User: The target is an XRE family transcriptional regulator from Hyalangium, possibly just one domain: MSPALPRAKIATQLGTAARQARHHLRLTQAEVAEQTGIALEVYGRIERGVLLPSLQTFVALCRVLEADPRLLLGFLEASSLPVEERAPAEAPGVRRLTRMARELSEEEVRALLSVAKVLLARRGEGRTRP
The starting design is a 75-residue minibinder: MKAYAELSPYERRFYRLLAEALEGIAREQGFDAPFPSEEAVEAVYEAVLRGEPLEDLIRMALEYARREQERRRRQ

The two are predicted to dock like this:
């Protein structure tokens, strides 16, 4: 027989790791659900370990929670990763920029986005943007 | 949707890390698991594009690892 899928173990691990990552960022479940694009009830089930998400939801969760997928699935502790290996997941400058943007008004963010559009256009990358 | 070749280095690294996690699950189940090839990373990305459940990807990774282990035993 094929090996049994360890669904309950993986779901429990994912839920526990997601909750810890959310607490580290000081986000509510509602905030994570909103940023992930899923219902609060669905996110709550994921945290309780009773639901494994779609791949698209899992990828979105990793981005919102700033989490390595290996950590969410239980194969690494953040303290065991070399600093160099952590950096490629998201550049520190991008993380800092995001935090700074949260302190800005909508008008200030719009101005920042205008600058970003110019910089992206200068890269000459007209073939793939979406 | 972007093709795999159009992904930034940051985006490709994420899918490589996901592929590594899948191999880790297989190792916990007692299978030899190779380091993810670029083909494996691309396959993981394409599964995300298709909207596949995480559970199905894990199941496929376990079945692949089982078949590889049986193949090696015959050598």
């Amino acid at each position: 027989m094929s090996p049994a899928l360890p669904r309950a173990k993986i779901a429990t691990q994912l839920g526990t790791a997601a909750r810890q990552a959310r607490h580290h960022l000081r986000l509510t479940q509602a905030e994570v659900a909103e940023q992930t694009g899923i219902a609060l009830e669905v996110y709550g089930r994921i945290e309780r370990g009773v639901l494994l998400p779609s791949l698209q939801t899992f990828v979105a969760l990793c981005r919102v929670l700033e989490a390595d997928p290996r950590l969410l699935l239980g194969f690494l502790e953040a303290s065991s990763l070399p600093v160099e290996e952590r950096a490629p997941a998201e550049a520190p400058g991008v993380r800092r920029l995001t935090r700074m943007a949260r302190e800005l008004s909508e008008e200030e963010v719009r101005a920042l986005l205008s600058v970003a559009k110019v910089l992206l256009a200068r890269r000459g990358e007209g073939r793939t943007r979406p | 949707m972007k093709a795999y070749a159009e992904l930034s280095p940051y985006e490709r690294r994420f899918y490589r890390l996901l592929a590594e996690a899948l191999e880790g699950i297989a190792r916990e189940q007692g299978f030899d698991a190779p380091f993810p090839s670029e083909e494996a990373v691309e396959a993981v990305y394409e599964a995300v594009l298709r909207g596949e459940p995480l559970e199905d990807l894990i199941r496929m990774a376990l079945e692949y690892a089982r078949r590889e282990q049986e193949r090696r035993r015959r050598q």
How does it sit?

Reply: The structures here are models, so every effect on binding is a prediction. Binder helix 1 lays F14, L18, A21 and I25 along a hydrophobic surface including target I10, F58, V59, P69 and L73, while its E20 and E28 form salt bridges with target R70 and K9. Binder V48, L54 and L57 surround target L55, and helix 3 continues toward target L5 and P3.

User: What does V48Y do in helix 2?

Reply: It is predicted to boost binding and becomes the reference. Tyrosine keeps valine's packing against target L55 and V59 and the hydrogen bond to target Q56's backbone. It also packs against Q56, so the larger ring probably covers more surface, though binder R66 leaves target P3.

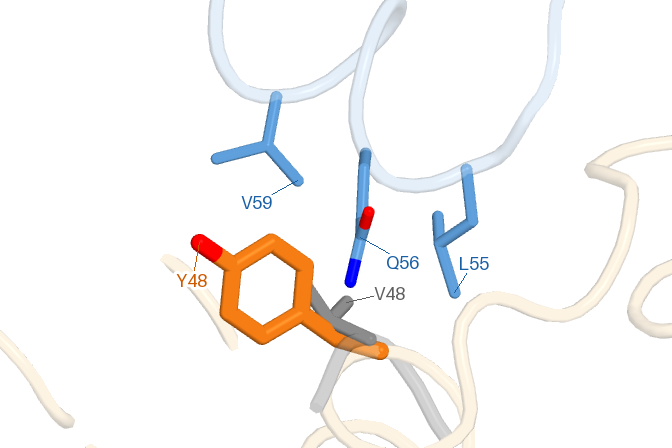
V48Y beside target L55, Q56 and V59, with the old side chain gray, the new one orange and target residues blue. Here and below, any dashes link polar atoms that lie close in one sampled model; the discussion ignores those that don't recur across predictions.

User: And L17Q with G24R?

Reply: Computed binding holds about level, so the reference stays. Q17 keeps leucine's contacts with target P69 and R70 and hydrogen-bonds to target D68, while R24 bonds to the backbone of target F75. Exposed hydrogen bonds may gain little over those made with water.

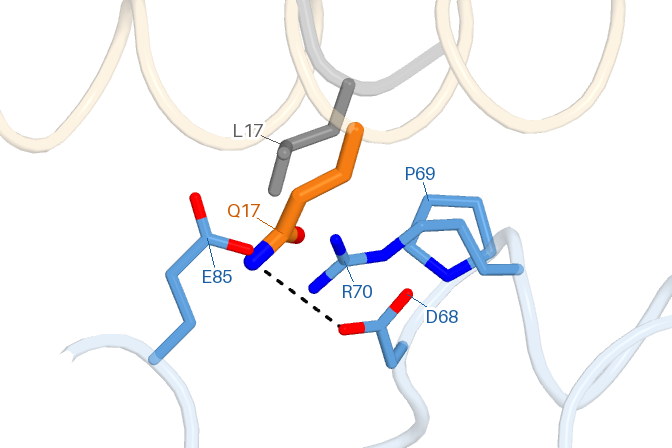
L17Q near target D68, P69 and R70.

User: What about G51E with L57F?

Reply: The pair is predicted to diminish binding sharply. Loop residue E51 now rests against target Q56, and F57 still meets target L55, but helix 1 loses contacts with target L73, I10 and P6. Added bulk or lost glycine flexibility could be responsible.

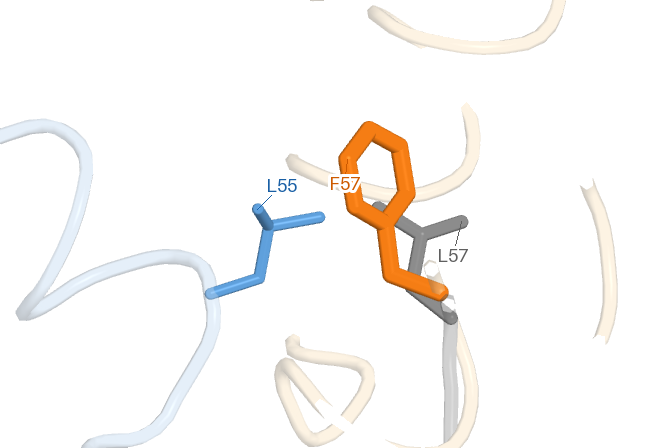
L57F beside target L55.

User: How does E52R fare in that loop?

Reply: Computed binding goes down. The backbone hydrogen bond to target L55 survives, so the contacts leave the drop unexplained.

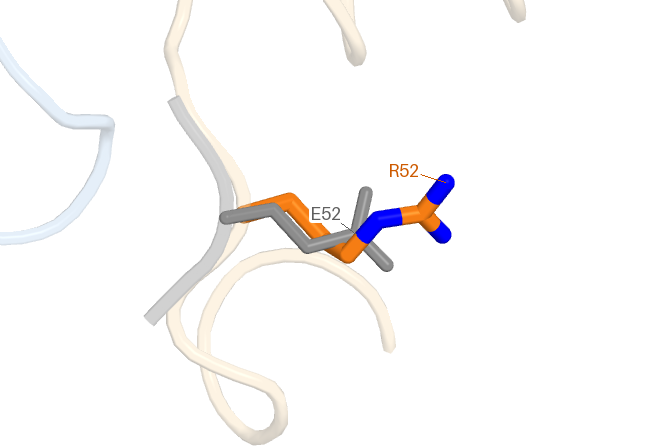
E52R, with no target residue close enough to draw.

User: Suppose the next step combines A21R and L54F.

Reply: Computed binding goes down steeply, and the model finds no reliable placement for the binder. A21 normally fits against target R70 and L73, and L54 against target P53, L55 and F58. Either larger side chain might crowd its site.

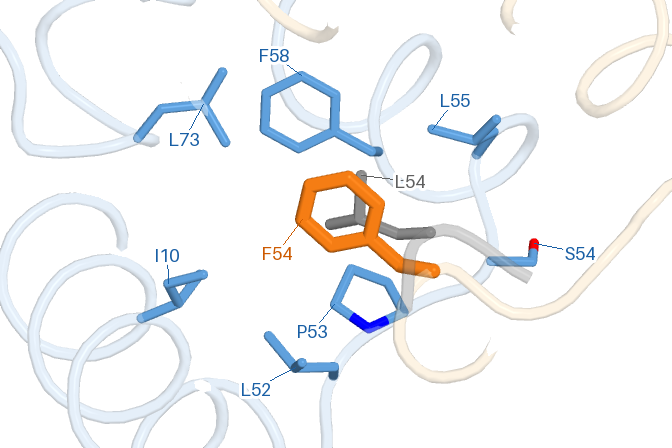
L54F with target residues including P53, L55 and F58.

User: And L17I with A21S?

Reply: Together they are predicted to diminish binding. I17 keeps leucine's partners, but S21 loses target L73. A hydroxyl may suit that hydrophobic spot poorly, although isoleucine's branching could also matter.

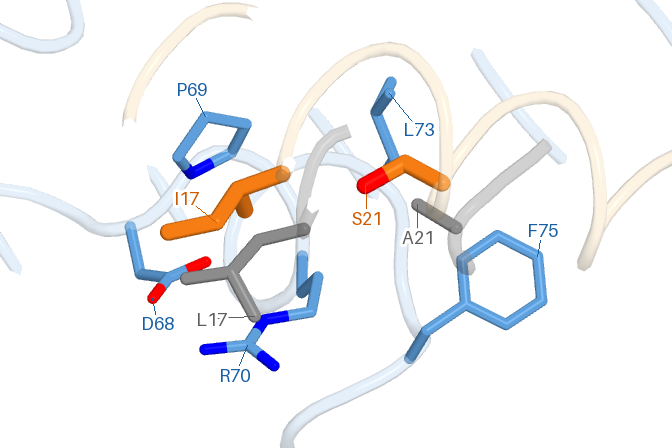
L17I and A21S near target P69, R70 and L73.

User: What happens with P53Q, just before binder helix 3?

Reply: Computed binding goes up, giving a new reference. Proline only grazes target P53, S54 and L55, whereas glutamine settles against S54, and binder R66 regains target P3. A more flexible loop may seat better.

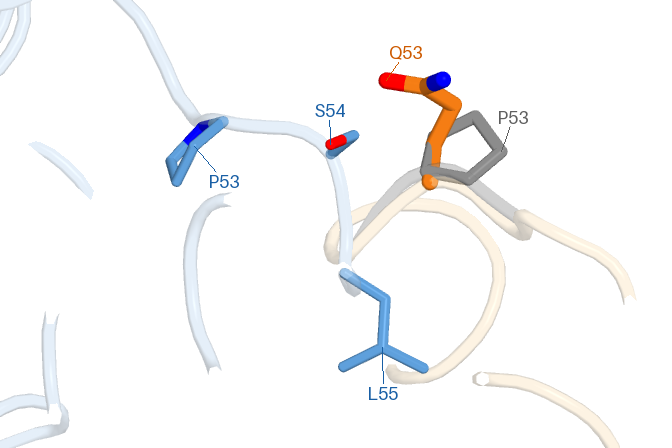
P53Q beside target P53, S54 and L55.

User: What about L17R with R66Q?

Reply: This step is predicted to boost binding, and both substitutions join the reference. R17 still packs against target P69 and R70 and adds a salt bridge to target D68, plausibly outweighing repulsion from R70. Q66 keeps arginine's hydrogen bond to the backbone of target M1, and binder E63 takes over the contact with target P3. Neither substitution can be credited separately.

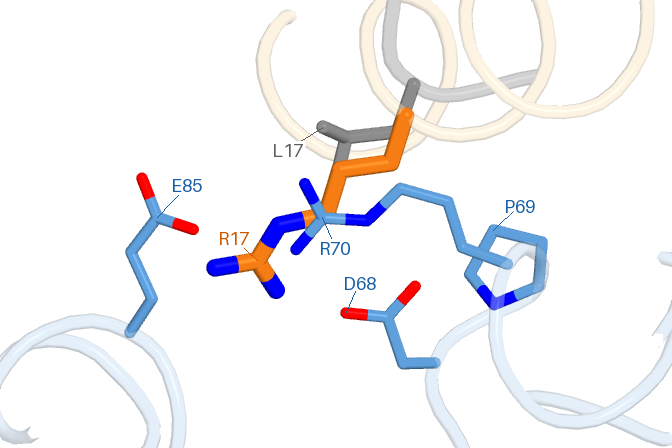
L17R near target D68, P69 and R70.

User: And V44A in helix 2?

Reply: Computed binding hardly moves, and the reference stands. Both side chains merely brush target L55, so trimming probably removes little.

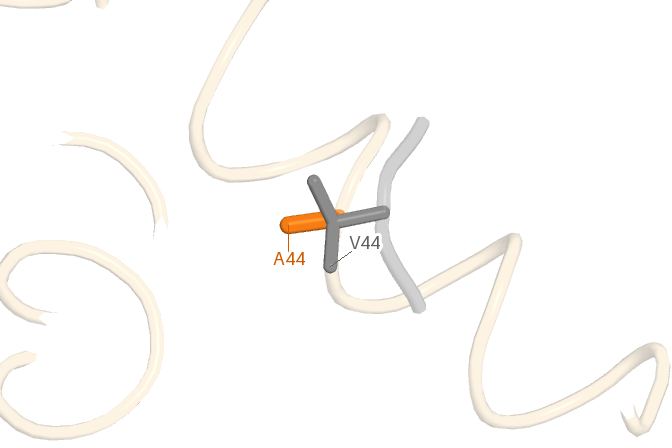
V44A, with no target residue close enough to draw.

User: What does M60R do in helix 3?

Reply: It is predicted to leave binding about the same and is not kept. Neither residue touches the target consistently, though binder Q66 loses its bond to target M1.

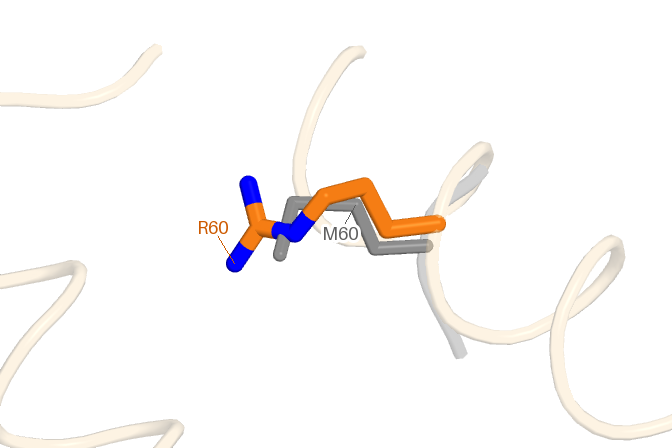
M60R, with no target residue close enough to draw.

User: How about A21Y?

Reply: Computed binding goes down a long way. Tyrosine trades target R70 for F75 while keeping L73, and the binder shifts. Despite added packing between binder R17 and target D68, its L18, E20 and I25 lose packing against target P69, R70 and I10, respectively. The ring seems too large to let helix 1 lie close.

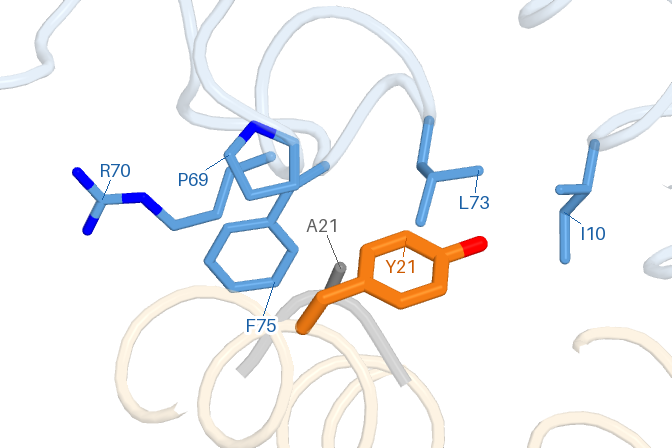
A21Y among target I10, P69, R70, L73 and F75.

User: And Y4F, near the binder's N-terminus?

Reply: Computed binding is essentially unchanged, so tyrosine stays. With or without its hydroxyl, the ring has no lasting target contact.

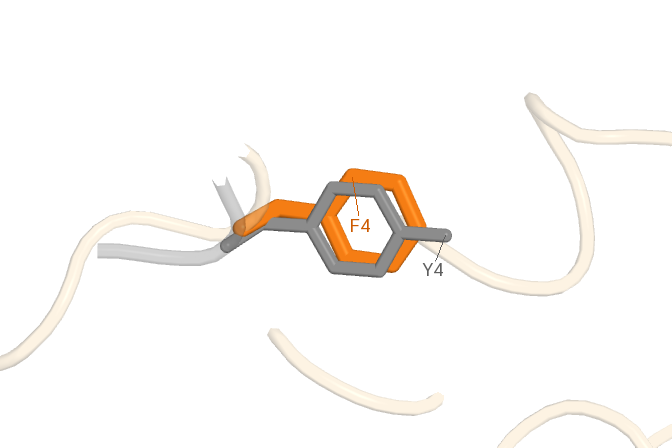
Y4F with the old binder overlaid on the new pose and no target residue close enough to draw.

User: What about L54F with L62E?

Reply: They are predicted to diminish binding greatly. F54 reaches target L52, F58 and L73 but gives up packing against target P53 and L55 and the backbone bond to P53. E62 abandons target P3 and L5, a nonpolar patch unlikely to welcome charge. Binder L18 gains target F58, but Q29, F31 and E63 lose their hold on the target's N-terminal stretch. Either substitution could drive this.

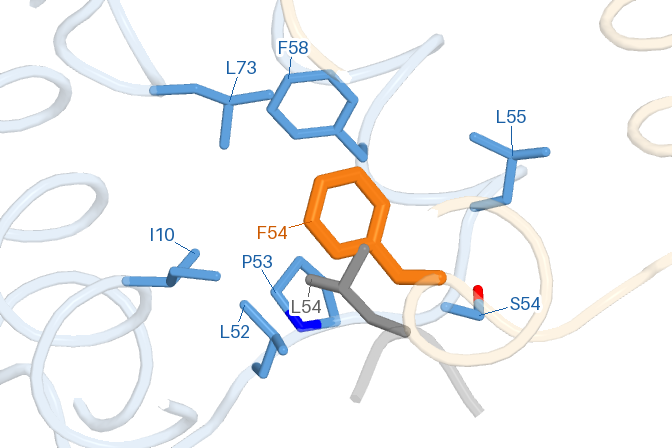
L54F with target residues including L52, P53, L55, F58 and L73.

User: And L18K in helix 1?

Reply: Computed binding goes down drastically, with no trustworthy docked arrangement. Leucine rests against target P69 in hydrophobic surroundings, where burying lysine's charge is probably costly.

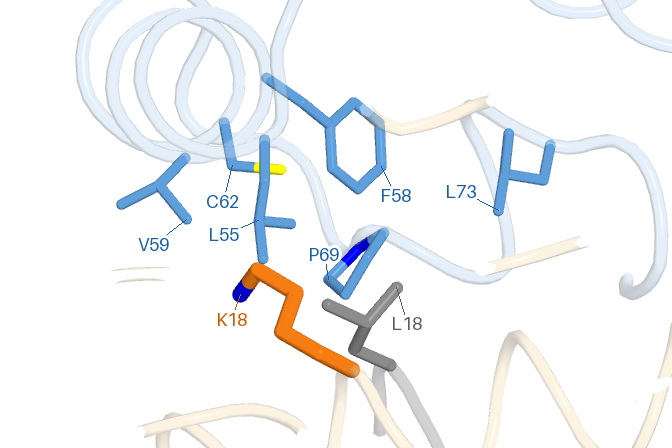
L18K near target F58, V59, P69 and L73.

User: What does Q29G do at the end of that helix?

Reply: It is predicted to diminish binding. Glycine loses glutamine's contact with target P6, and binder F31 leaves target P3. It may also loosen the helix end.

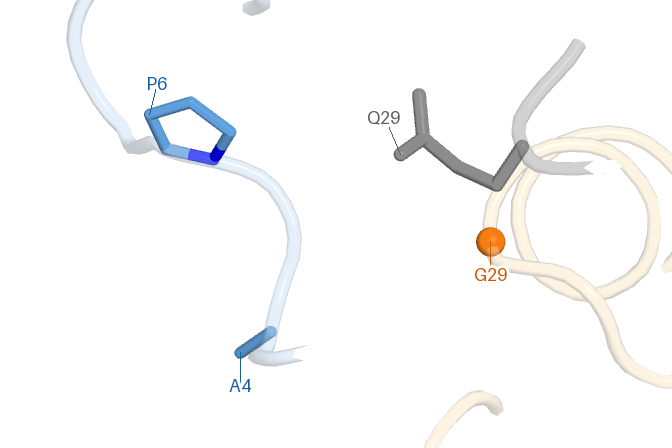
Q29G near target A4 and P6.

User: And I25M?

Reply: Computed binding stays roughly even, and isoleucine remains. Methionine keeps target I10 and F75 and adds L73, while binder L62 loses target L5. The site appears to accept either hydrophobic shape.

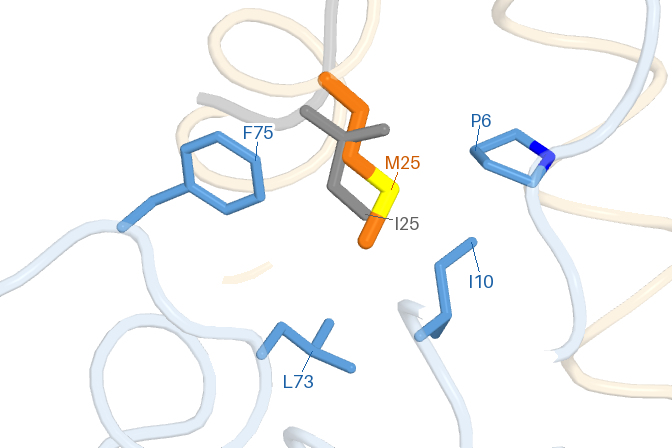
I25M among target P6, I10, L73 and F75.

User: What about A33V with V41A?

Reply: Computed binding goes up, and both enter the reference. Neither loop position 33 nor helix 2 position 41 steadily touches the target, before or after. Yet binder Y10 gains target R102 and L18 gains target F58, suggesting an indirect effect through the binder's own packing.

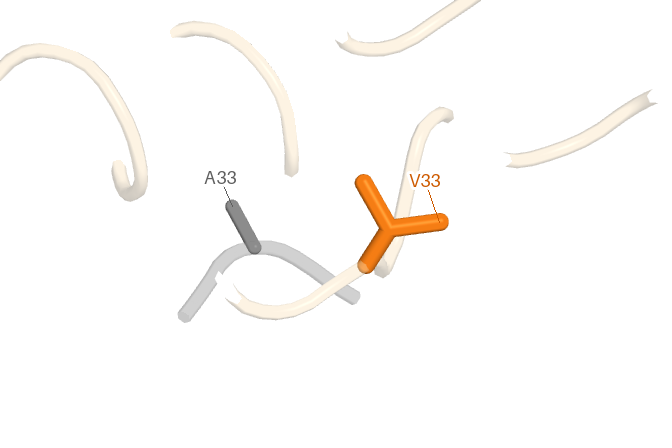
A33V, with no target residue close enough to draw.

User: Which design comes out best overall?

Reply: The one carrying L17R, A33V, V41A, V48Y, P53Q and R66Q, whose computed binding goes up greatly from the start, with a confidently modeled interface: MKAYAELSPYERRFYRRLAEALEGIAREQGFDVPFPSEEAAEAVYEAYLRGEQLEDLIRMALEYAQREQERRRRQ

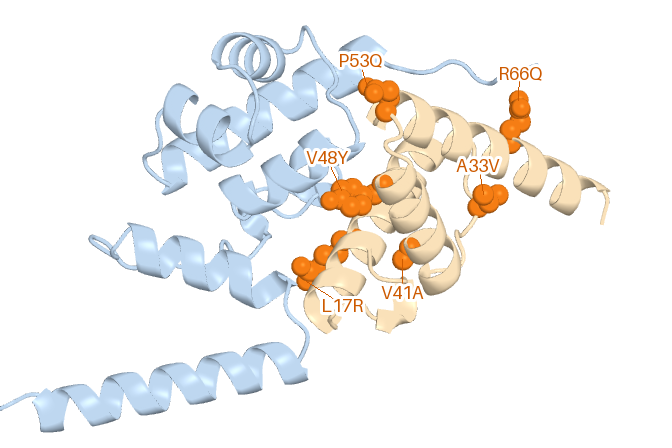
The final complex, with the target pale blue, the binder pale orange and substituted side chains as orange spheres.

User: What does this target want from a binder?

Reply: The predictions favor a hydrophobic center: binder F14 and L18 against target F58, V59 and P69, small A21 against target L73, and isoleucine or methionine at 25 against target I10 and F75. Around target L55, they favor tyrosine at 48, glutamine at 53 and leucine at 54, with backbone hydrogen bonds from binder 52 and 54. Binder Q29, F31, I58 and L62 cover the target's N-terminal stretch.

At the rim, the best model pairs binder R17, E20, E28 and E55 with target D68, R70, K9 and R7, respectively. The predictions argue against bulk at 21, lysine at 18, glycine at 29 and arginine at 52. G51E, L57F, L54F, L62E, L17I and A21S also merit caution, though they appear only in pairs.